# Mutating an antibody Fv against a Mycobacteriales receiver domain

The target was the cyclic-phosphate processing Receiver domain-containing protein from Mycobacteriales.

Target sequence: MAPDVVGNRLKFSGRSAPVPVLSPPMKLFVDDLRDPPDTTWTVVRTSAEALEILRSGVLVTDLSLDHDLGGDDTSRPVVLYLAEYGGWPAIVRVHSANPVGIEWLTGMVERYGPGVSR

Starting Fv, with VH and VL each numbered sequentially: VH: QVQLQESGPGLVKPSETLSLTCTVSGGSVSSEDYNWGWIRQPPGKGLEWIGSIDYERITDYNPSLKSRVTISVDTSKNQFSLKMNSMTAADTAVYYCARQIRIYYGPGGPGFLGGFDYWGQGTLVTVSS VL: QSALTQPPSVSGAPGQRVAISCTGSSANVGSRNGVHWYQQLPRTAPKLLIYGNNKRPSGVPDRFSGSQSGTSASLVITGLQPEDEADYFCQSYDIRIKKNVFGTGTKVTVL

The predicted pose of the binder on its target:
């Protein structure tokens, strides 16, 4: 069951004049240990850090997700947030080596988001 | 068919940087099917993975070595390289480059980061004053 | 986990069966990424014998087989031959610490 923007189309749920985004668009790499392909990516190391960025209103164009983020932390809360509230980056990738985690993330992004990119 | 060949100095002074290159022939470092890794073996000892790089250039490093290791790829030369800073006598080892299967299919379904199926012949790096 | 546990040595007479254990955790040997095995002859690079617990690359004889259950894996060599005398290493990727972890190694001696 997909949470859709039911009755609230979503783009501006309850807001009449959003605050302008002053930051350049961002490519967000979520991984507790590994480094991104190049310096064009912003790296966050926890789900909380990723959520802070997504809630801030910064335009995120690319999102690359690891699943396991150390201890009990995972990127599942990030995907759950996007599934519930929308605002998906146009390009979503999964770079985990955990098959169970890949299946969960990919399933959610395919069902509720833009689908998983290469 | 696929061949990997290490090149670089065999002797490094303490505190200096090791720089090795692996040349790939019969295949492409850009292949989505593989990761490209460095593994070392001190004489008479076991194997230690140093790190790997994938086709998107995402690097993955042994946490114990991460602060002093950089792996990179040069697609125009079909090569990948290792730099390791601050070498000590404990780093004396045979250094191998190797290709790692990225995705494979088994009875329990697909897996990721399979075995290292092609290895270079290895190059002994001695760290000595 | 810094290394997967293997016995230091095993031995057998020609024609016999030997088995090498590899013990780890649910994050490595017990993960769906599975266990890979390598043969290392003296002064040579390792050679992949088994990947994904039980799959043989082309050119590996079917007297080599692998299995995995729980947090342990096993390499079995049947019809042991003198050229099988080598070091054998298991390896698995640990999904929690994100490290390719090798086993401690097992020397196989053919009597």
């Amino acid at each position: 069951m997909a949470p859709d923007v039911v009755g609230n189309r979503l783009k501006f749920s309850g807001r009449s004049a959003p605050v302008p985004v002053l930051s350049p668009p961002m490519k967000l790499f979520v991984d507790d240990l590994r480094d991104p392909p190049d310096t064009t990516w912003t790296v966050v190391r926890t789900s909380a850090e990723a959520l802070e960025i997504l809630r801030s209103g910064v335009l995120v164009t690319d999102l690359s997700l690891d699943h396991d983020l150390g201890g009990d932390d995972t990127s599942r809360p990030v995907v759950l947030y996007l599934a519930e509230y929308g605002g998906w980056p146009a390009i979503v990738r999964v770079h985990s080596a955990n098959p169970v985690g890949i299946e969960w993330l990919t399933g959610m992004v395919e069902r509720y988001g833009p689908g998983v990119s290469r | 068919q696929v061949q990997l060949q290490e090149s670089g100095p065999g002797l490094v002074k303490p505190s200096e940087t090791l720089s090795l290159t692996c040349t790939v022939s019969g295949g492409s470092v850009s292949s989505e099917d593989y990761n490209w890794g460095w593994i070392r073996q001190p004489p008479g000892k076991g194997l230690e993975w140093i790190g790997s790089i994938d086709y998107e250039r995402i690097t993955d490093y042994n946490p114990s070595l991460k602060s002093r290791v950089t792996i990179s790829v040069d697609t125009s030369k079909n090569q990948f390289s290792l730099k390791m800073n601050s070498m000590t006598a404990a780093d004396t080892a045979v250094y191998y480059c190797a290709r790692q299967i990225r995705i494979y299919y088994g009875p329990g379904g697909p897996g990721f980061l399979g075995g290292f199926d092609y290895w270079g012949q290895g190059t002994l790096v001695t760290v000595s004053s | 986990q810094s290394a997967l546990t293997q016995p230091p040595s095993v031995s057998g007479a020609p024609g016999q069966r030997v088995a090498i254990s590899c013990t780890g955790s649910s994050a490595n040997v017990g993960s769906r990424n599975g266990v890979h095995w390598y043969q290392q002859l003296p002064r040579t690079a390792p050679k992949l014998l088994i990947y994904g617990n039980n799959k043989r690359p082309s050119g590996v004889p079917d007297r080599f087989s692998g299995s995995q259950s729980g947090t342990s894996a096993s390499l079995v060599i049947t019809g042991l031959q003198p050229e099988d005398e080598a070091d054998y290493f298991c390896q698995s990727y640990d999904i929690r610490i994100k490290k390719n972890v090798f086993g401690t190694g097992t020397k196989v001696t053919v009597l």

All structures and binding effects described here were computed, and none were measured.

## 1. VH Glu56Asn and Pro110Ala

Combining VH Glu56Asn in CDR-H2 with VH Pro110Ala in CDR-H3 was predicted to strengthen binding over the starting design. The proline had only grazed target Pro99, whereas alanine settled against target Val94 and Ile102. VH position 56 stayed at the fringe of target Pro37, Arg93 and Arg118.

Removing the rigid ring may have let the loop bring a methyl group to this hydrophobic patch, although neither mutation was tested alone. Both were carried forward.

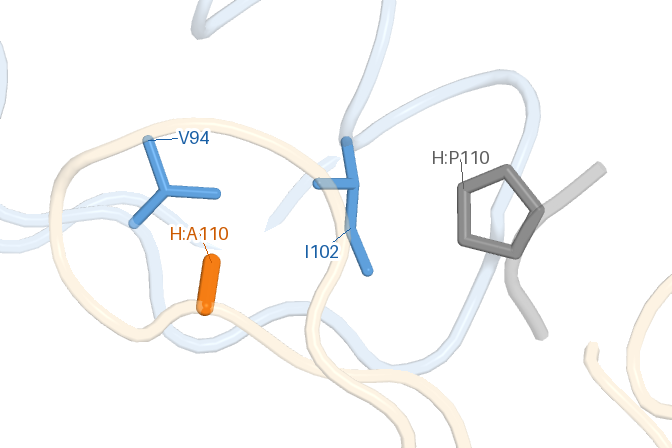
VH Pro110Ala near target Val94 and Ile102, with the old binder laid onto the new pose, the old side chain gray, the new one orange and target residues blue. Dashes in these pictures mark polar contacts in a single prediction; the description keeps to bonds found in a majority of the models.

## 2. VH Gly109Trp

The CDR-H3 mutant VH Gly109Trp ranked worse than the best design so far and was dropped. Glycine had brushed target Arg118, while tryptophan found no lasting contact. Glycine allows backbone angles that other residues resist, so the loop may have lost a useful shape and gained nothing from the large ring.

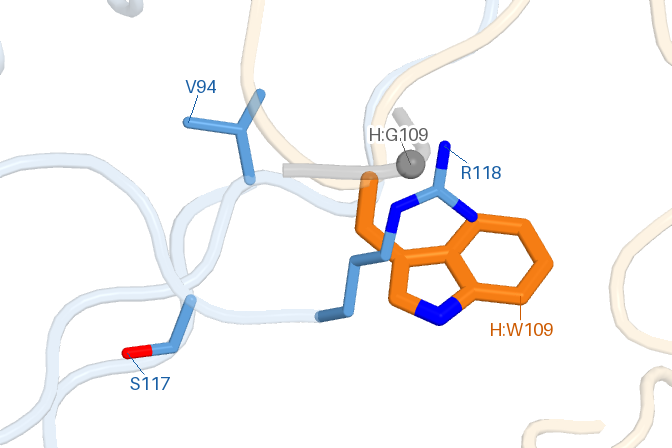
VH Gly109Trp with target Val94, Ser117 and Arg118.

## 3. VH Asn56Arg and Gly109Arg

Together, VH Asn56Arg in CDR-H2 and VH Gly109Arg in CDR-H3 were predicted to be strongly deleterious. Both original residues had lain near target Arg118, and the asparagine also bordered target Pro37 and Arg93.

The mutant could not be placed reliably on the target, so its contacts were unknown. Repulsion between the new arginines and those of the target was one possible cause, and loss of the glycine another. Neither mutation was kept.

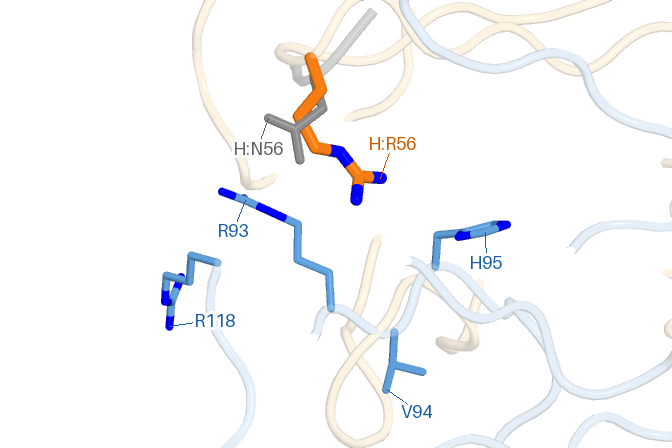
VH Asn56Arg, with the mutant laid onto the earlier design's pose, beside target Arg93, Val94, His95 and Arg118.

## 4. VH Asp60Glu

VH Asp60Glu in CDR-H2 was predicted to be neutral. Either acid rested against target Arg34 and formed a salt bridge with it, suggesting that this charge pair tolerated an extra methylene. Elsewhere, VL Lys98 gained contact with target Arg34 but lost its salt bridge to target Asp31, and VH Glu32 stopped packing against target Arg118. The aspartate was retained.

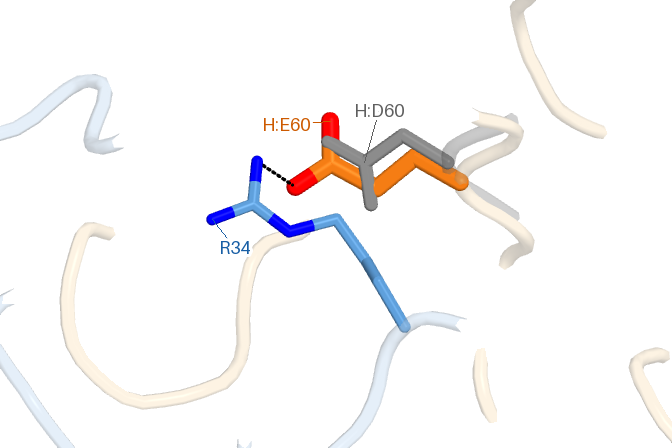
VH Asp60Glu beside target Arg34.

## 5. VH Tyr55Ile and Tyr105Glu

Pairing VH Tyr55Ile in CDR-H2 with VH Tyr105Glu in CDR-H3 was computed to be unfavorable. VH Tyr55 had lightly touched target Arg118, and VH Tyr105 had leaned on Glu103 in a target helix. Neither replacement held a stable contact.

A glutamate would be a poor neighbor for another glutamate, but the loss of either aromatic ring could also have mattered. Both tyrosines stayed.

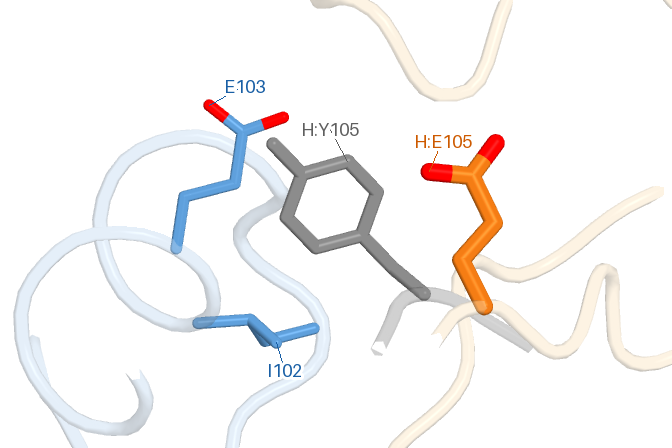
VH Tyr105Glu with target Ile102 and Glu103.

## 6. VH Tyr104Phe and VL Tyr93Arg

The mutant carrying VH Tyr104Phe in CDR-H3 and VL Tyr93Arg in CDR-L3 ranked worse and was set aside. Phenylalanine did not keep the tyrosine's contact with target Arg118. In VL, packing against target Ala97 gave way to a positive charge near target Arg34. VH Glu32 and Ala110 also lost their packing against target Arg118 and Val94, respectively.

Exchanging a nonpolar contact for likely repulsion was a plausible cost, though it could not be separated from the VH change.

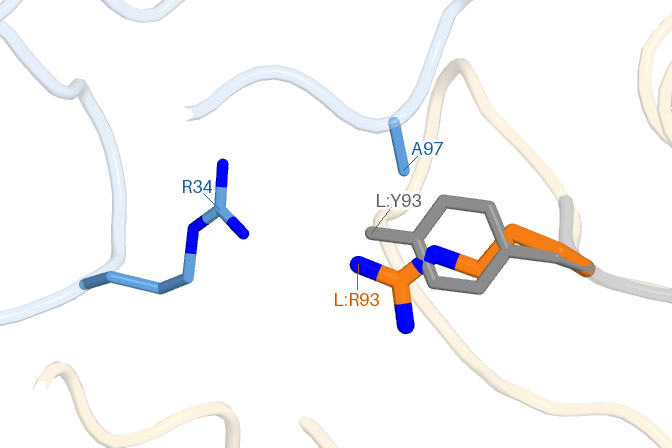
VL Tyr93Arg with target Arg34 and Ala97.

## 7. VH Pro107Gly

VH Pro107Gly in CDR-H3 left the ranking about the same and was not adopted. Proline had rested on target Thr106 and Glu110, and glycine kept neither contact. That packing apparently contributed little, or the added flexibility made up for it. A contact seen in a model need not be an important one.

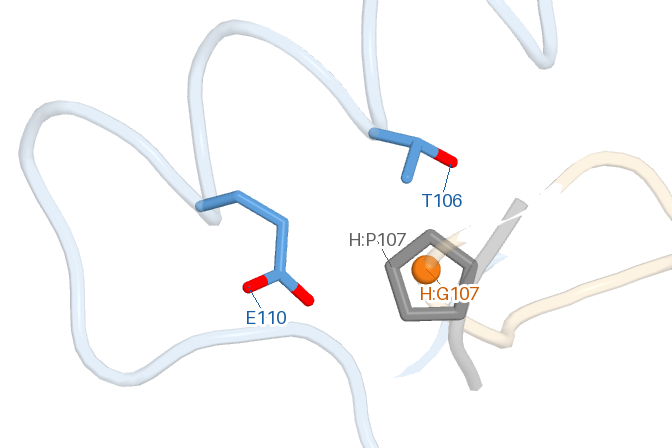
VH Pro107Gly with target Thr106 and Glu110.

## 8. VH Ile58Ser and Gly111Glu

VH Ile58Ser in CDR-H2 plus VH Gly111Glu in CDR-H3 was predicted to weaken binding greatly. Isoleucine had nestled against target Phe29, Pro37 and His95, while glycine had skimmed target Ser96, Ala97 and Ile102. No trustworthy arrangement of the mutant complex emerged.

A small polar serine would cover the three target rings poorly, and glutamate might force bulk and charge into a tight space. Either could have been responsible, and both were discarded.

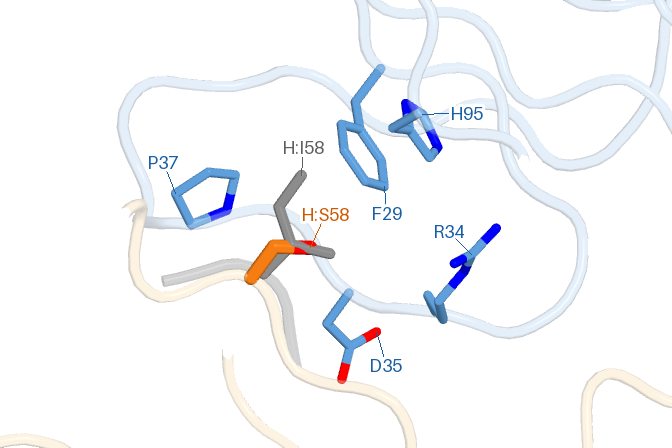
VH Ile58Ser, with the mutant laid onto the earlier design's pose, near target Phe29, Arg34, Asp35, Pro37 and His95.

## 9. VH Ile58Leu and Pro107Asp

VH Ile58Leu in CDR-H2 plus VH Pro107Asp in CDR-H3 was predicted to be beneficial. Leucine preserved the packing against target Phe29, Pro37 and His95. Aspartate gave up the proline's contacts with target Thr106 and Glu110, and VL Lys98 lost its salt bridge to target Asp31.

These contacts did not explain the gain. Leucine's different branching may have fitted the patch better, or aspartate may have suited the loop. The double mutant became the best design so far.

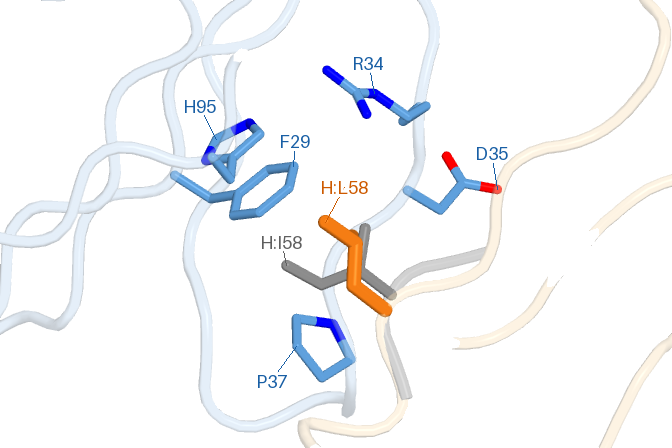
VH Ile58Leu with target Phe29, Arg34, Asp35, Pro37 and His95.

## 10. VL Ile97Lys

With VL Ile97Lys in CDR-L3, the design ranked better, and the mutation was carried forward. Both side chains made only glancing contact with target Leu33. Elsewhere, VH Tyr105 gained a hydrogen bond to the backbone of target Pro99, while VH Ala110 lost contact with target Ile102.

The benefit may therefore have been indirect. Lysine might also have complemented the acidic target stretch at Asp31 and Asp32, although it formed no salt bridge there.

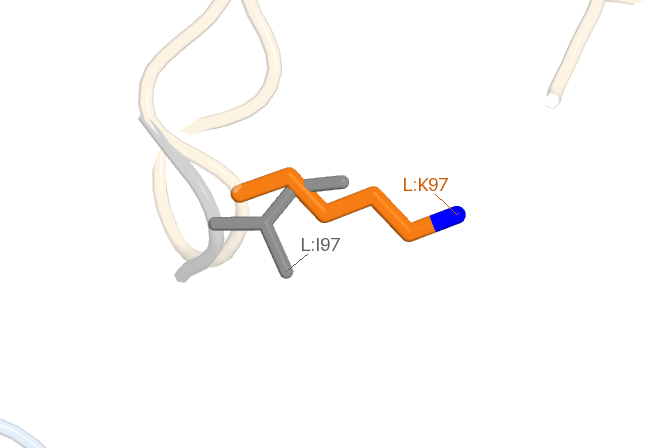
VL Ile97Lys, with no target residue close enough to be drawn.

## 11. VH Gly108Asn and VL Arg96Gln

The combination of VH Gly108Asn in CDR-H3 and VL Arg96Gln in CDR-L3 was computed to be unfavorable. The glycine's backbone hydrogen bond to target Arg118 disappeared, as did the arginine's faint contact with target Gly71. VH Tyr105 lost its bond to the target Pro99 backbone, although VH Phe112 gained packing against target Ile102.

The lost hydrogen bonds offered a likely explanation, but this mutant alone could not show which mutation was responsible. Neither was kept.

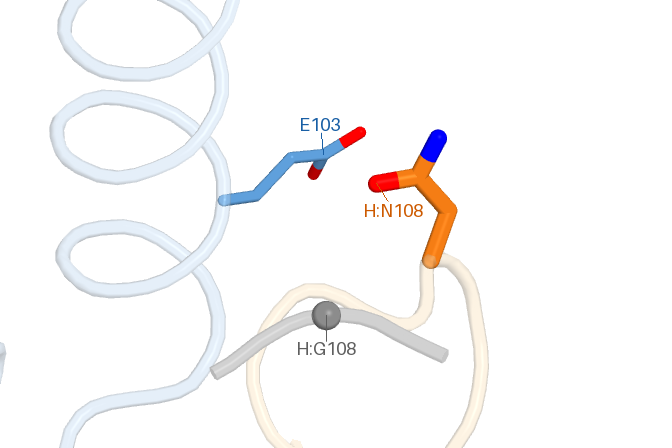
VH Gly108Asn, with the old binder laid onto the new pose and target Glu103 shown.

## 12. VH Gly108Asn and Phe112Trp

Joining VH Gly108Asn to VH Phe112Trp, both in CDR-H3, was predicted to weaken binding. Asparagine traded the backbone bond to target Arg118 for marginal contacts with target Glu110 and Val116. Tryptophan kept the phenylalanine's contact with target Pro99 and reached target Ala97 and Ile102, the latter also regained by VH Ala110. Meanwhile, VH Glu32 lost its packing against target Arg118, and VH Tyr105 its bond to target Pro99.

Broader hydrophobic contact apparently did not offset these losses, and the mutant was dropped.

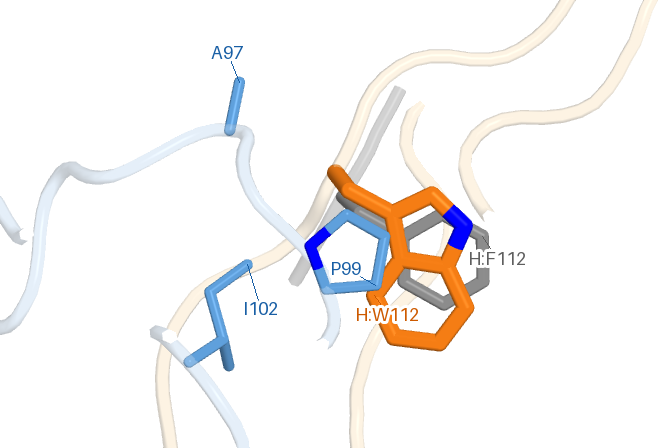
VH Phe112Trp with target Ala97, Pro99 and Ile102.

## 13. VH Tyr55Ala

On its own, VH Tyr55Ala in CDR-H2 was predicted to be deleterious. In the best design so far, this tyrosine lay against target Arg118. Alanine made no persistent contact, though VH Ala110 recovered its packing against target Ile102.

An aromatic ring offers arginine a broad, flat surface, which neither alanine nor the isoleucine of mutant 5 could supply. This probably accounted for the preference for tyrosine, which was retained.

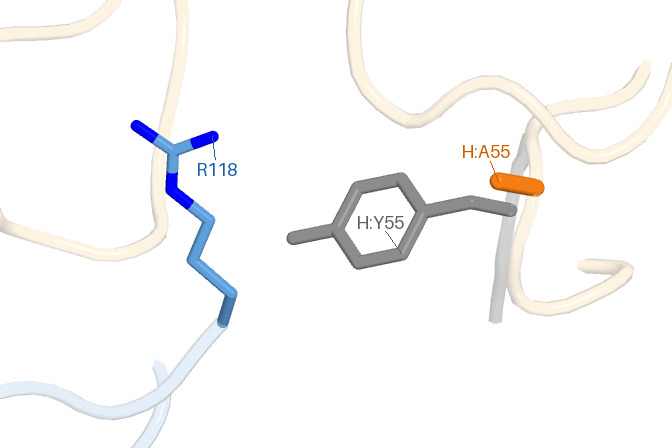
VH Tyr55Ala beside target Arg118.

## 14. VH Gly108Asn

Tested alone, VH Gly108Asn in CDR-H3 ranked worse. The backbone bond to target Arg118 again vanished, along with the bond from VH Tyr105 to target Pro99. New packing of VH Tyr105 against target Glu103 and Thr106, and of VH Phe112 against target Ile102, did not compensate.

Glycine probably permitted a loop shape that presented its backbone to the target, and its loss may also have contributed to the results of mutants 11 and 12. It stayed in place.

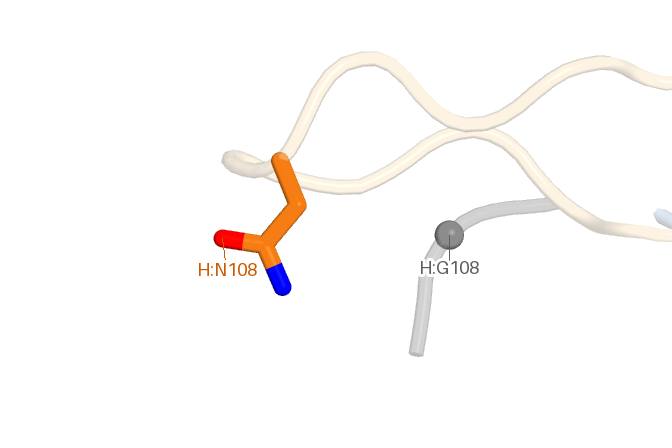
VH Gly108Asn, with the old binder laid onto the new pose and no target residue near enough to be drawn.

## 15. VH Thr59Asp and Tyr104Phe

VH Thr59Asp in CDR-H2 with VH Tyr104Phe in CDR-H3 was computed to be highly unfavorable. Aspartate lost the threonine's slight contact with target Arg34, while phenylalanine this time stayed against target Arg118. VH Glu32 and Tyr55 no longer packed against that arginine, nor VH Leu58 against target His95. VH Tyr105 gained contact with target Glu103 and Thr106, and VH Ala110 with target Ile102.

The pattern suggested a shift in how CDR-H2 sat, though either mutation could have caused it. Placing an acid near an arginine did not guarantee a salt bridge. Both mutations were discarded.

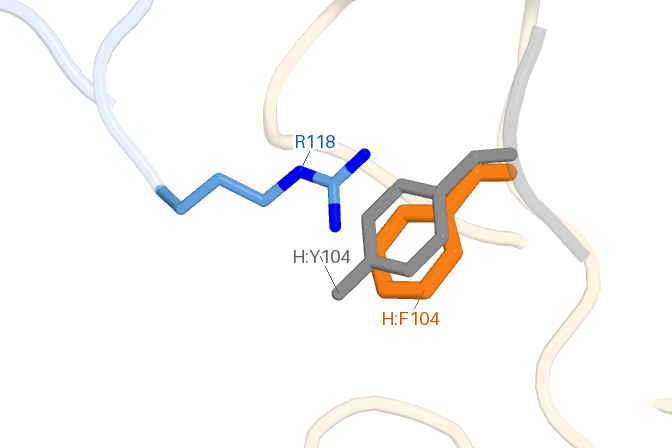
VH Tyr104Phe beside target Arg118.

## 16. VH Phe112Tyr and Leu113Ile

The CDR-H3 pair VH Phe112Tyr and Leu113Ile ranked worse and was not adopted. Tyrosine kept the contact with target Pro99 and added target Ile102, while isoleucine, like leucine, lay against target Ala97. These local contacts did not explain the decline. VH Tyr105 did lose its bond to the target Pro99 backbone, so the added hydroxyl or altered branching may have nudged the loop.

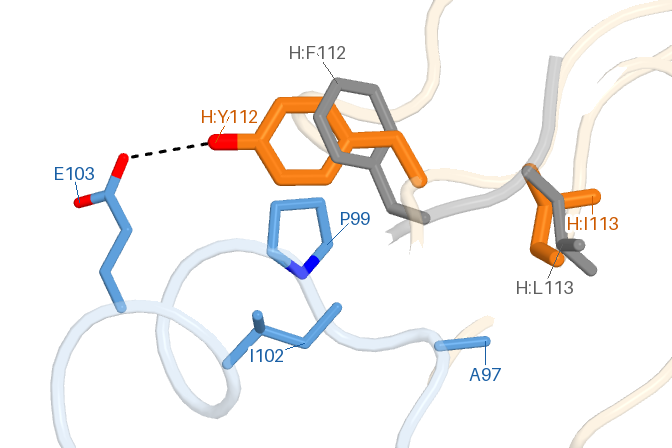
VH Phe112Tyr and Leu113Ile with target Ala97, Pro99, Ile102 and Glu103.

## The resulting design

Mutant 10 was the best design overall and ranked far better than the start. It carried VH Glu56Asn, Ile58Leu, Pro107Asp and Pro110Ala, together with VL Ile97Lys. Its interface was predicted with moderate confidence.

Final sequences: VH: QVQLQESGPGLVKPSETLSLTCTVSGGSVSSEDYNWGWIRQPPGKGLEWIGSIDYNRLTDYNPSLKSRVTISVDTSKNQFSLKMNSMTAADTAVYYCARQIRIYYGDGGAGFLGGFDYWGQGTLVTVSS VL: QSALTQPPSVSGAPGQRVAISCTGSSANVGSRNGVHWYQQLPRTAPKLLIYGNNKRPSGVPDRFSGSQSGTSASLVITGLQPEDEADYFCQSYDIRKKKNVFGTGTKVTVL

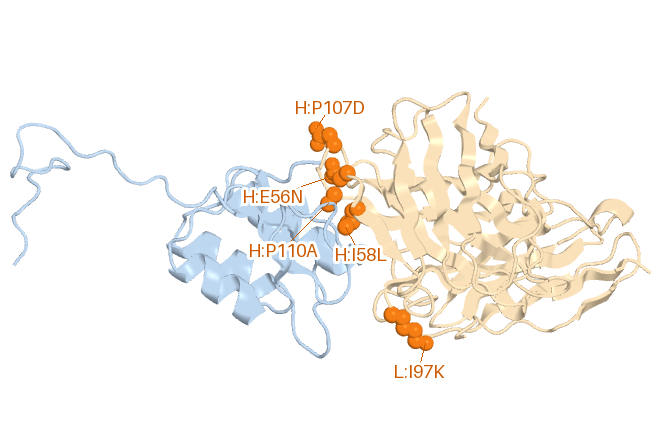
The whole final complex, with the target pale blue, the binder pale orange and side chains that differ from the start as orange spheres.

## What this target wants from a binder

Around the target's C-terminal Arg118, the predictions favored an acid at VH Glu32, aromatic rings at VH Tyr55 and Tyr104, and hydrogen bonds from VH Asn56 and the VH Gly108 backbone. Single mutants supported VH Tyr55 and Gly108 most directly.

On the nonpolar surfaces, they favored a medium-sized aliphatic residue, VH Leu58, against target Phe29, Pro37 and His95, and the small VH Ala110 against target Val94. The target stretch from Ala97 to Ile102 was covered by aromatic and aliphatic side chains from VH Tyr105, Phe112 and Leu113 and VL Tyr93 and Ile95. VH Tyr105 and VL Asn33 hydrogen-bonded to its backbone.

The favored charges were complementary: either acid at VH position 60 for target Arg34, VL Arg32 for target Glu103, and VL Lys98 for target Asp32 and Asp66. Lysine was preferred to isoleucine at VL position 97, and VH position 107 tolerated losing its contacts.

The predictions argued against enlarging VH Gly108 or Gly109, removing the VH Tyr55 ring, or adding packing at the expense of backbone hydrogen bonds. Less certainly, because the evidence came from double mutants, they disfavored a small polar residue at VH position 58, acids at VH positions 59 and 111, and new charges beside like charges on the target.